Target, the bacterial ribosomal silencing factor RsfS: MMKNSDLKVLTEVAQAIYDKKGFNILVLDVREICTMTDYFIIAEGTVDRHVRAISQSIDDQLAKHGQHPYHIEGEQDGDWVVMDYTDFVVHLFIPDLREKYALEDLWKNGRIVDVQIDISRPEIKRGA

Starting antibody Fv: VH: EVQLVESGAEVKKPGSSVKVSCKASGDTSRFYALSWVRQAPGQGLEWMGGIISIFGMINYAQKFQGRVTITADESTSTAYMELSSLRSEDTAVYYCARIPLLPHYIKKDDNGKAVWGQGTTVTVSS VL: QSALTQPASVSGSLGQSVTISCTGSSSDFNDDSFVSWYQQHPGKAPNLMIYDGIRASGVSNRFSGSKSGNTASLTISGLQAEDEADYYCSSFSVGSGAVFGGGTKLTVL

The two are predicted to dock like this:
């Protein structure tokens, strides 16, 4: 059973991705099929610079309460960025790589976590 | 520079098990698969299984399913392959190898190419 | 588990070109798989030459790889004596793991 504190952090990460226009956001509970972590958060950015901006948004958001990744991989290239927070791992892809690995099929036995993203938040606006 | 160092040669009796270690040293990216590949005398390469730690996956070749166990200890950067119920035909050199998950990484200047351990000779005889 | 099919041996003269073929099933060569070529000299560990059509760092441009349908090909141009070795193709996918071909002994005449 997932703890409320886990859901809160997963939702916070998903929100940070959405706020930077990341897309195809998938959160998976993999505790019963993976020994390395408890959850995956998988999403896309359009290009390498966008993926890096999403990664920075996640890092900045979680840093506000002292949470930092154990390891970040691929950030300099930006085509595939992995943020390892130990209890969950964030995978950010450009679309070509997301398609190549077909992670949804790979992890079909994982349980989808329904995170509540606030889609009513306005994007950054310049004088309305 | 990345290096893979395997444990030493072993002589085993039929029916026993062998556990080969593979220690990585140097600055290692996690965008690699670590594979175990064996080669019997005068024979070709045979994939046994592998681990992709960034996805938390372990795959086994069907031929070895049920006899091979692959594990890893990230705190020591060491992977292990254990083969049970040994037979004389399991006599071979056992390699660990890491192979990039991102093909374009093999063009990186430093050591973006695949890295192979030196091989561990396992001899199964009565 | 199926193996990829390679010819047992090929030969070519110094300065010539040779092509080594590798044939698999459609499941071995689908869009999710990566095809690679390894060179192995006697007594040595294999060395990656080509991965998904990309040459590894330090590999001569005399080596090239291609794939069409269920057949992958390694072409070595301008044959040199040191090219004499065993060559293996392999297919890898994250979901299924890897499979090797049976190997091809290249003899340089």
């Amino acid at each position: 059973m997932m703890k409320n504190s886990d859901l809160k952090v997963l939702t916070e990460v998903a929100q940070a991705i959405y706020d930077k226009k990341g897309f195809n956001i998938l959160v998976l509970d993999v505790r019963e099929i993976c020994t390395m972590t408890d959850y995956f958060i998988i999403a896309e950015g359009t290009v390498d610079r966008h993926v890096r901006a999403i990664s920075q948004s996640i890092d900045d958001q979680l840093a506000k309460h002292g949470q930092h990744p154990y390891h970040i991989e691929g950030e300099q290239d930006g085509d595939w960025v992995v943020m390892d927070y130990t209890d969950f791992v964030v995978h950010l892809f450009i679309p070509d790589l997301r398609e190549k690995y077909a992670l949804e099929d790979l992890w079909k036995n994982g349980r989808i976590v329904d995170v509540q993203i606030d889609i009513s938040r306005p994007e950054i606006k310049r004088g309305a | 520079e990345v290096q893979l160092v395997e444990s030493g040669a072993e002589v085993k009796k039929p029916g026993s098990s062998v556990k080969v270690s593979c220690k990585a040293s140097g600055d290692t990216s996690r965008f690699y698969a670590l594979s175990w590949v064996r080669q019997a005398p005068g024979q070709g390469l045979e994939w046994m299984g592998g681990i992709i730690s960034i996805f938390g996956m372990i795959n086994y070749a069907q031929k070895f399913q049920g006899r091979v166990t692959i594990t890893a200890d990230e705190s020591t950067s060491t992977a292990y392959m254990e083969l049970s119920s040994l037979r004389s035909e399991d006599t071979a050199v056992y390699y660990c190898a890491r192979i990039p998950l991102l093909p374009h990484y093999i063009k990186k200047d430093d050591n973006g190419k695949a890295v192979w351990g030196q091989g561990t000779t396992v001899t199964v005889s009565s | 588990q199926s193996a990829l099919t390679q010819p047992a041996s090929v030969s070519g003269s110094l300065g010539q070109s040779v092509t080594i073929s590798c044939t698999g099933s459609s499941s071995d060569f689908n869009d999710d798989s990566f095809v690679s070529w390894y060179q192995q000299h006697p007594g040595k560990a294999p060395n990656l030459m080509i991965y998904d059509g990309i040459r590894a760092s330090g590999v001569s441009n005399r080596f090239s790889g291609s794939k069409s349908g269920n057949t992958a090909s390694l072409t070595i141009s301008g044959l040199q004596a040191e090219d004499e070795a065993d060559y293996y193709c392999s297919s890898f996918s994250v979901g299924s793991g890897a499979v090797f071909g049976g190997g091809t002994k290249l003899t340089v005449l």

The site spanned a strand surface bearing Glu73, Trp80, Val82, Asp84 and His91, a loop bearing Asp77 and Asp79, and helical residues including Lys100, Tyr101 and Trp107. The heavy chain covered most of it, while the light chain met Lys100 and Tyr101.

All structures here were predicted, and the binding outcomes were computed from them rather than measured. H: and L: mark the binder's heavy and light chains, each numbered sequentially; unprefixed residues belong to the target. Each mutant was made from the running best, initially the starting Fv, and compared with it.

## H:Gly56Val

In this binder, H:Gly56Val reduced predicted binding. The CDR-H2 glycine had only grazed the loop residues Cys34 and Met36. The mutant could not be placed reliably, so a poor fit for the branched side chain was only a possible explanation.

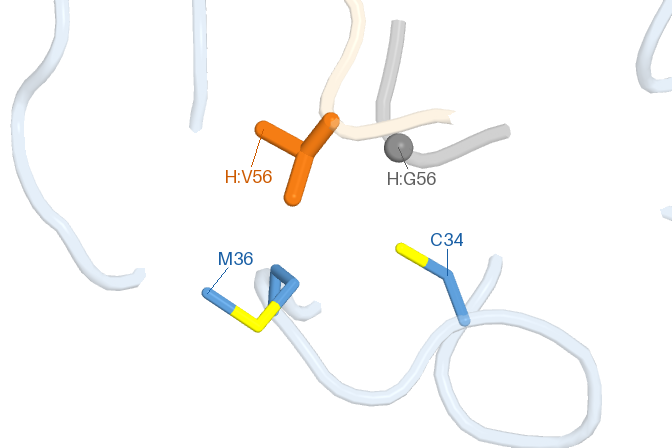
H:Gly56Val near Cys34 and Met36, with the old residue in gray, the new one in orange and target residues in blue. In every panel, a dashed line is a polar contact in that particular model; only those that persist from model to model count as bonds in the text.

## L:Asp31Ile

Once L:Asp31Ile was made, the modelled interaction stayed about as strong as in the running best. A backbone hydrogen bond from this CDR-L1 position to Lys100 gave way to glancing contact with Glu99 and Lys100, suggesting that the bond was dispensable. The aspartate was retained.

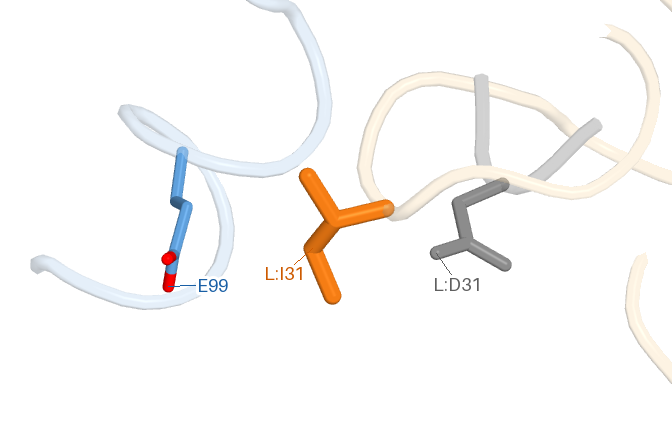
L:Asp31Ile beside Glu99.

## H:Gly56Asp

H:Gly56Asp was predicted to make the Fv bind much as before. Unlike glycine, aspartate packed against Cys34 and Met36 and hydrogen-bonded to Thr35 and the backbone of Thr35 and Met36. The cost of stripping water from a carboxylate may have offset these gains, and the mutation was not kept.

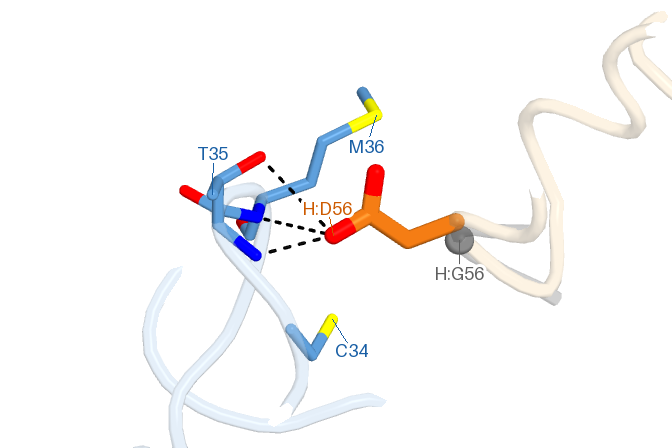
H:Gly56Asp with Cys34, Thr35 and Met36.

## H:Phe31His

Computed binding deteriorated after H:Phe31His. The CDR-H1 phenylalanine had rested against Glu73, Gly74, Trp80 and Val82. The smaller, more polar histidine perhaps covered this patch less well, but there was no dependable model of the complex to check.

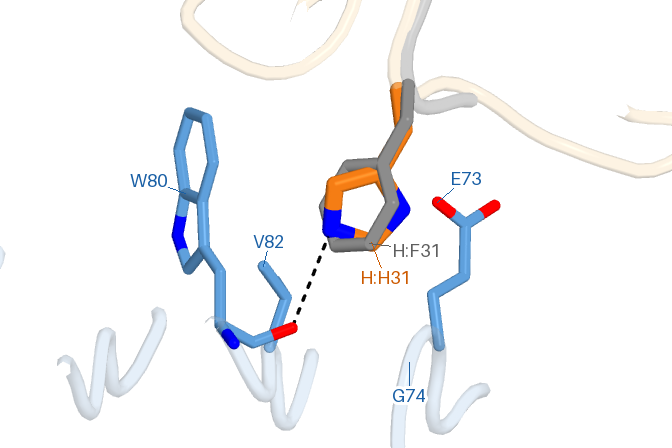
H:Phe31His with Glu73, Gly74, Trp80 and Val82.

## H:Ile54Val

With H:Ile54Val, the modelled complex seemed far more tightly bound, and this mutant became the running best. Valine kept isoleucine's contacts with Trp80 and Val82, while neighbouring H:Phe55 gained packing against Trp107. Removing one carbon may have let CDR-H2 settle more closely, although the contacts hardly explained so large a gain.

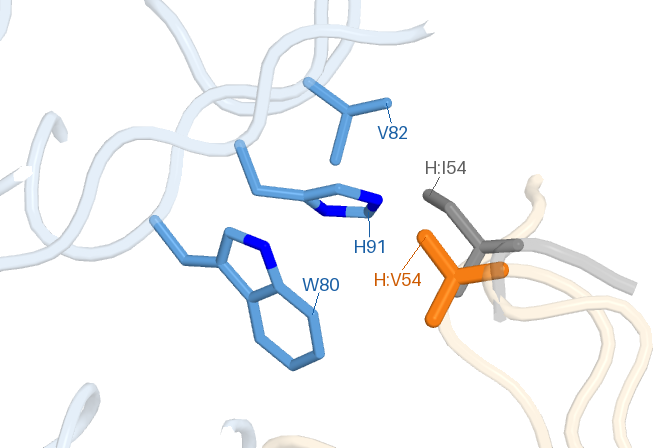
H:Ile54Val with Trp80, Val82 and His91.

## H:Leu102Met

H:Leu102Met in CDR-H3 did not appreciably alter predicted binding and was set aside. Leucine had touched Trp80; methionine also reached Leu97 and Tyr101 and made a backbone hydrogen bond to Tyr101. H:Leu101 and H:Tyr105 gained contacts too. Ordering the flexible methionine possibly cost as much as these returned.

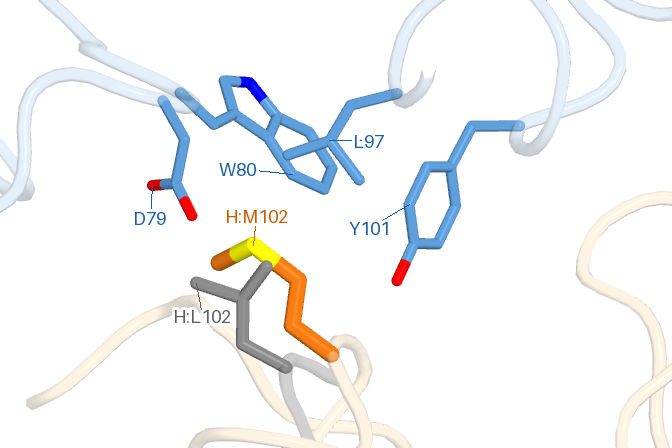
H:Leu102Met among Asp79, Trp80, Leu97 and Tyr101.

## L:Asp31Gln

Once L:Asp31Gln was made, the computed strength of the interaction was roughly preserved. Glutamine kept the backbone hydrogen bond to Lys100, and H:Tyr105 gained packing against Asp77. As with isoleucine, losing the negative charge appeared to matter little. The running best stayed as it was.

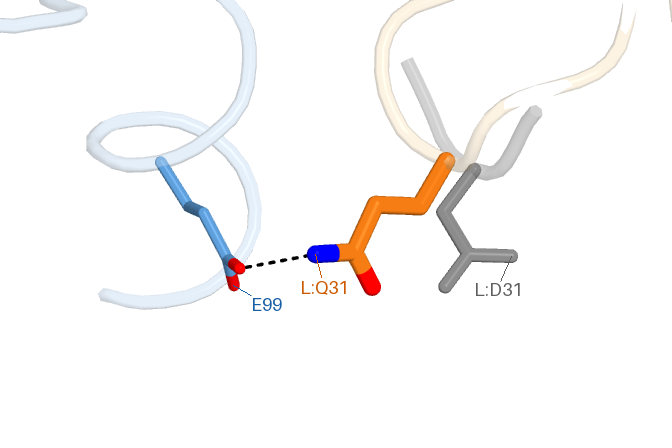
L:Asp31Gln beside Glu99.

## L:Phe34Trp

L:Phe34Trp left the Fv binding about equally well in the prediction and was not carried forward. The CDR-L1 phenylalanine had lain against Lys100 and Tyr101, whereas tryptophan met only Lys100. A new backbone hydrogen bond from L:Ser33 to Lys100 may have compensated.

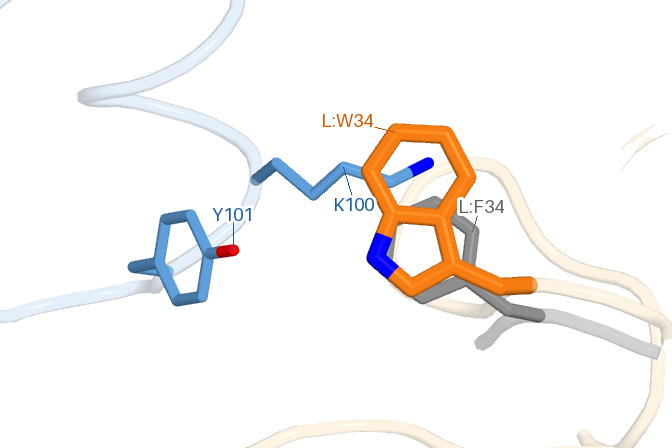
L:Phe34Trp with Lys100 and Tyr101.

## H:Leu101Val

Predicted binding deteriorated sharply after H:Leu101Val. This CDR-H3 leucine had linked strand and helix, packing against Trp80 while its backbone hydrogen-bonded to Tyr101. The mutant's placement was uncertain, but the shorter valine may have been unable to satisfy both contacts at once.

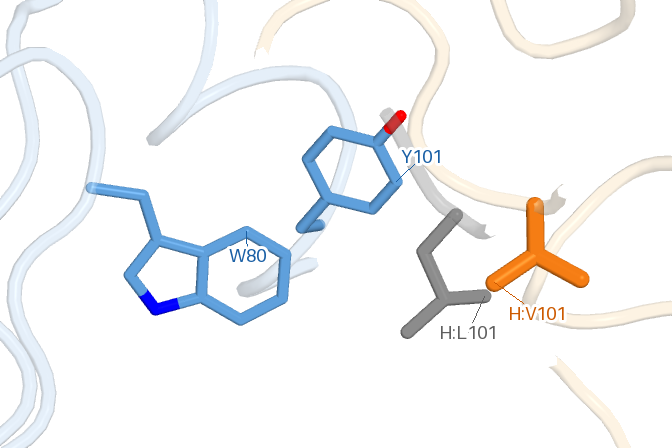
H:Leu101Val laid onto the earlier design's pose, with Trp80 and Tyr101.

## H:Phe55Met

With H:Phe55Met, the predicted complex seemed more loosely bound. The CDR-H2 ring had contacted Trp80, His91, Leu106 and Trp107. Methionine kept Trp80 but traded the others for Tyr101 and Leu103, and L:Phe34 lost its contact with Tyr101. A flat ring probably suited this aromatic-rich pocket better than a flexible chain.

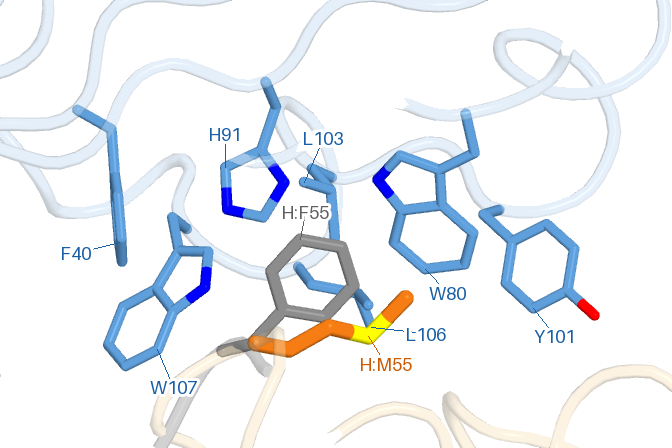
H:Phe55Met among Phe40, Trp80, His91, Tyr101, Leu103, Leu106 and Trp107.

## H:Ser29Lys

In this binder, H:Ser29Lys lowered the computed affinity. The CDR-H1 serine had hydrogen-bonded to Glu73; lysine lay against it without forming a salt bridge, despite the opposite charge. The lost bond apparently outweighed new packing of H:Arg30 against Glu73 and of H:Phe55 against Phe40.

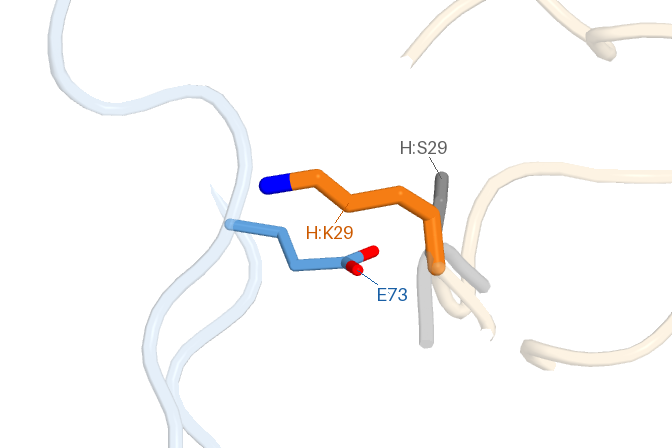
H:Ser29Lys beside Glu73.

## H:Phe31Arg

Once H:Phe31Arg was made, the predicted interaction was strengthened, giving a new running best. Arginine kept phenylalanine's packing against Glu73, Trp80 and Val82, and added a salt bridge to Glu73 and a hydrogen bond to the Trp80 backbone. Its aliphatic stem plausibly stood in for the ring while its charged tip found polar partners.

Elsewhere, H:Val54 exchanged Val82 for packing and a backbone hydrogen bond with His91, H:Phe55 exchanged Trp107 for Phe93, and H:Lys108 lost its salt bridge to Asp77.

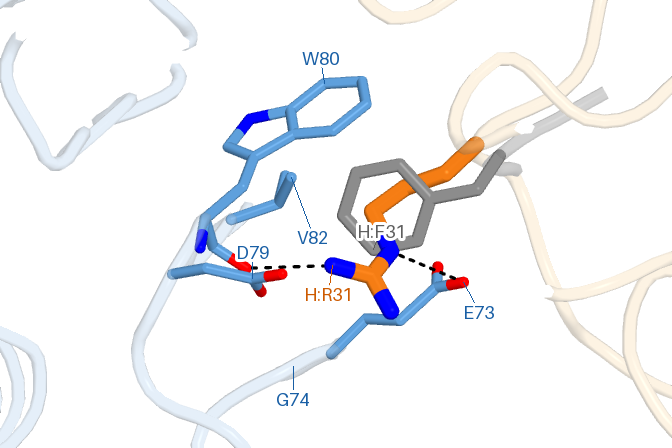
H:Phe31Arg with Glu73, Gly74, Asp79, Trp80 and Val82.

## H:Arg30Phe

H:Arg30Phe was predicted to make the Fv bind far worse. The CDR-H1 arginine had packed against Tyr70 and His71, formed a salt bridge with Asp84 and hydrogen-bonded through its backbone to Glu73. Phenylalanine held no consistent contact. H:Val54, H:Phe55 and L:Asp31 also lost contacts, suggesting that the arginine helped position the whole Fv.

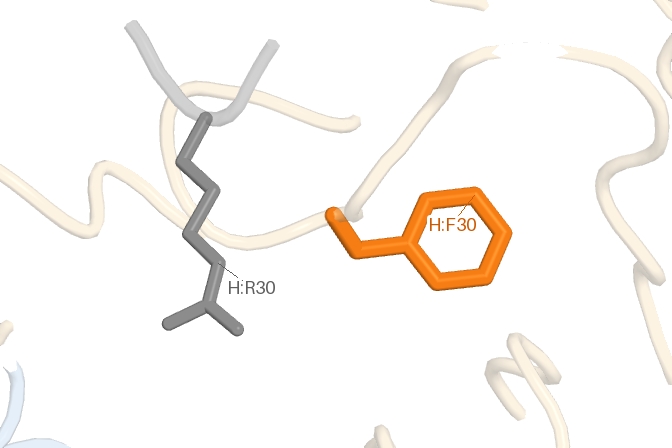
H:Arg30Phe with the old binder laid onto the new pose and no target residue near enough to draw.

## H:Phe55Val

Modelled binding fell steeply after H:Phe55Val. In the running best, the ring touched Trp80, His91, Phe93, Tyr101 and Leu103; valine reached only Trp80. Although H:Val54 regained Val82, the short side chain at position 55 probably left much of the pocket empty.

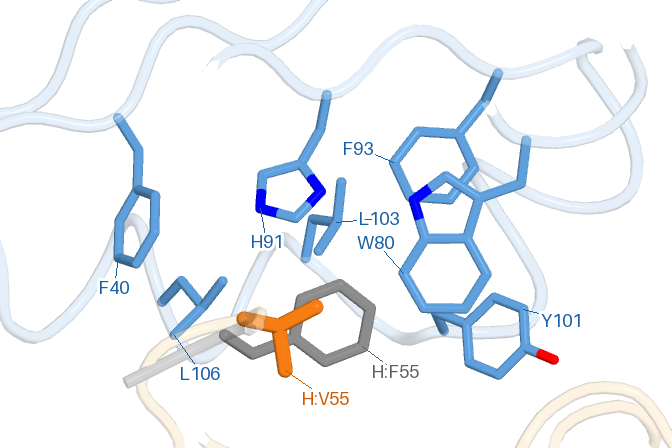
H:Phe55Val among Phe40, Trp80, His91, Phe93, Tyr101, Leu103 and Leu106.

## H:Gly56Thr

With H:Gly56Thr, the computed complex seemed less tightly held. Glycine had skimmed Ile33, Cys34, Met36 and Phe40, whereas threonine packed against Cys34 and Met36. H:Val54 shifted its packing from His91 to Val82, and H:Phe55 gained Trp107. Threonine and valine, unlike aspartate, branch at the beta carbon, which may have strained this loop.

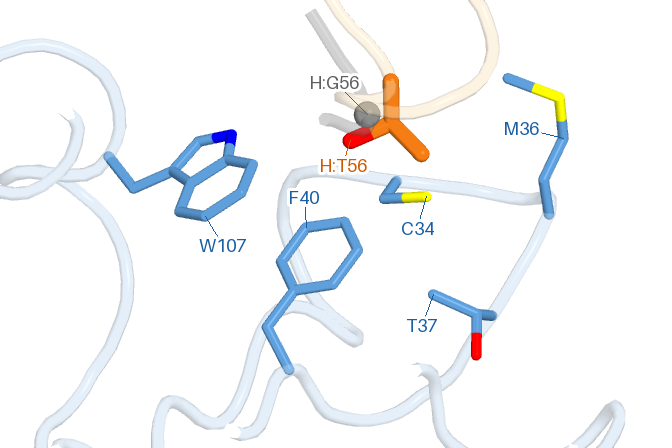
H:Gly56Thr with Cys34, Met36, Thr37, Phe40 and Trp107.

## L:Asp32Lys

L:Asp32Lys boosted predicted binding and was carried forward. The CDR-L1 aspartate had rested against Ala102, while lysine hydrogen-bonded to the Glu99 backbone. H:Phe55 gained a backbone hydrogen bond to Trp107, H:Met57 packed against that residue, and H:Lys108 recovered its salt bridge to Asp77. Lysine's long reach to a backbone carbonyl may have helped seat the wider interface.

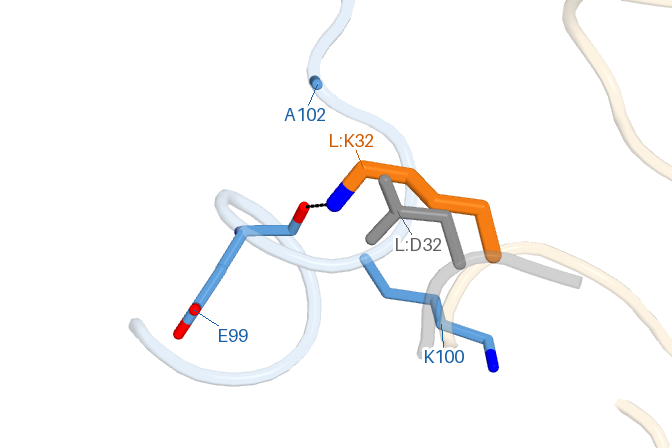
L:Asp32Lys with Glu99, Lys100 and Ala102.

## Overall best

The top-ranked design combined H:Ile54Val, H:Phe31Arg and L:Asp32Lys. It was predicted to bind far better than the start, with a confidently modelled interface.

Its sequence: VH: EVQLVESGAEVKKPGSSVKVSCKASGDTSRRYALSWVRQAPGQGLEWMGGIISVFGMINYAQKFQGRVTITADESTSTAYMELSSLRSEDTAVYYCARIPLLPHYIKKDDNGKAVWGQGTTVTVSS VL: QSALTQPASVSGSLGQSVTISCTGSSSDFNDKSFVSWYQQHPGKAPNLMIYDGIRASGVSNRFSGSKSGNTASLTISGLQAEDEADYYCSSFSVGSGAVFGGGTKLTVL

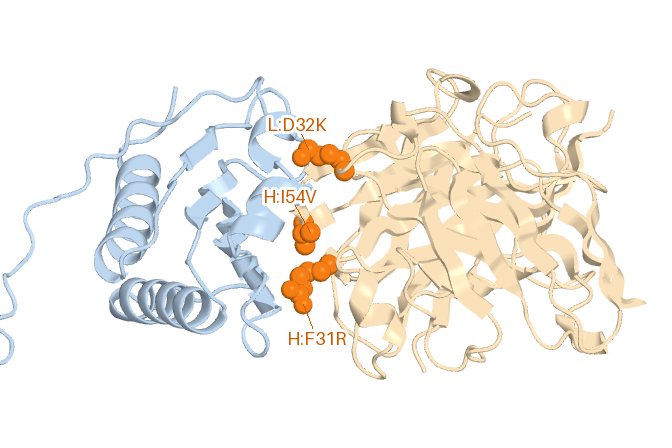
The whole final complex, with RsfS in pale blue, the Fv in pale orange and side chains that differ from the start as orange spheres.

## What RsfS wanted from a binder

Around Trp80, the predictions favored hydrophobic side chains sized to each position: a compact H:Val54, an aromatic H:Phe55 and the reach of H:Leu101. Shortening to valine helped greatly at the first and hurt greatly at the other two.

Along the acidic strand residues, they favored H:Ser29 as a small hydrogen-bond donor to Glu73, H:Arg30 paired with Asp84, and H:Arg31 combining packing with a salt bridge to Glu73. Near Glu99, they preferred the long donor L:Lys32 to aspartate.

They argued against beta-branched replacements for H:Gly56, histidine at H:31, lysine at H:29, and giving up the H:Phe55 ring or H:Arg30. The mutations tried at L:Asp31, L:Phe34 and H:Leu102 made little difference, and extra contacts alone, as with H:Gly56Asp and H:Leu102Met, did not ensure tighter predicted binding.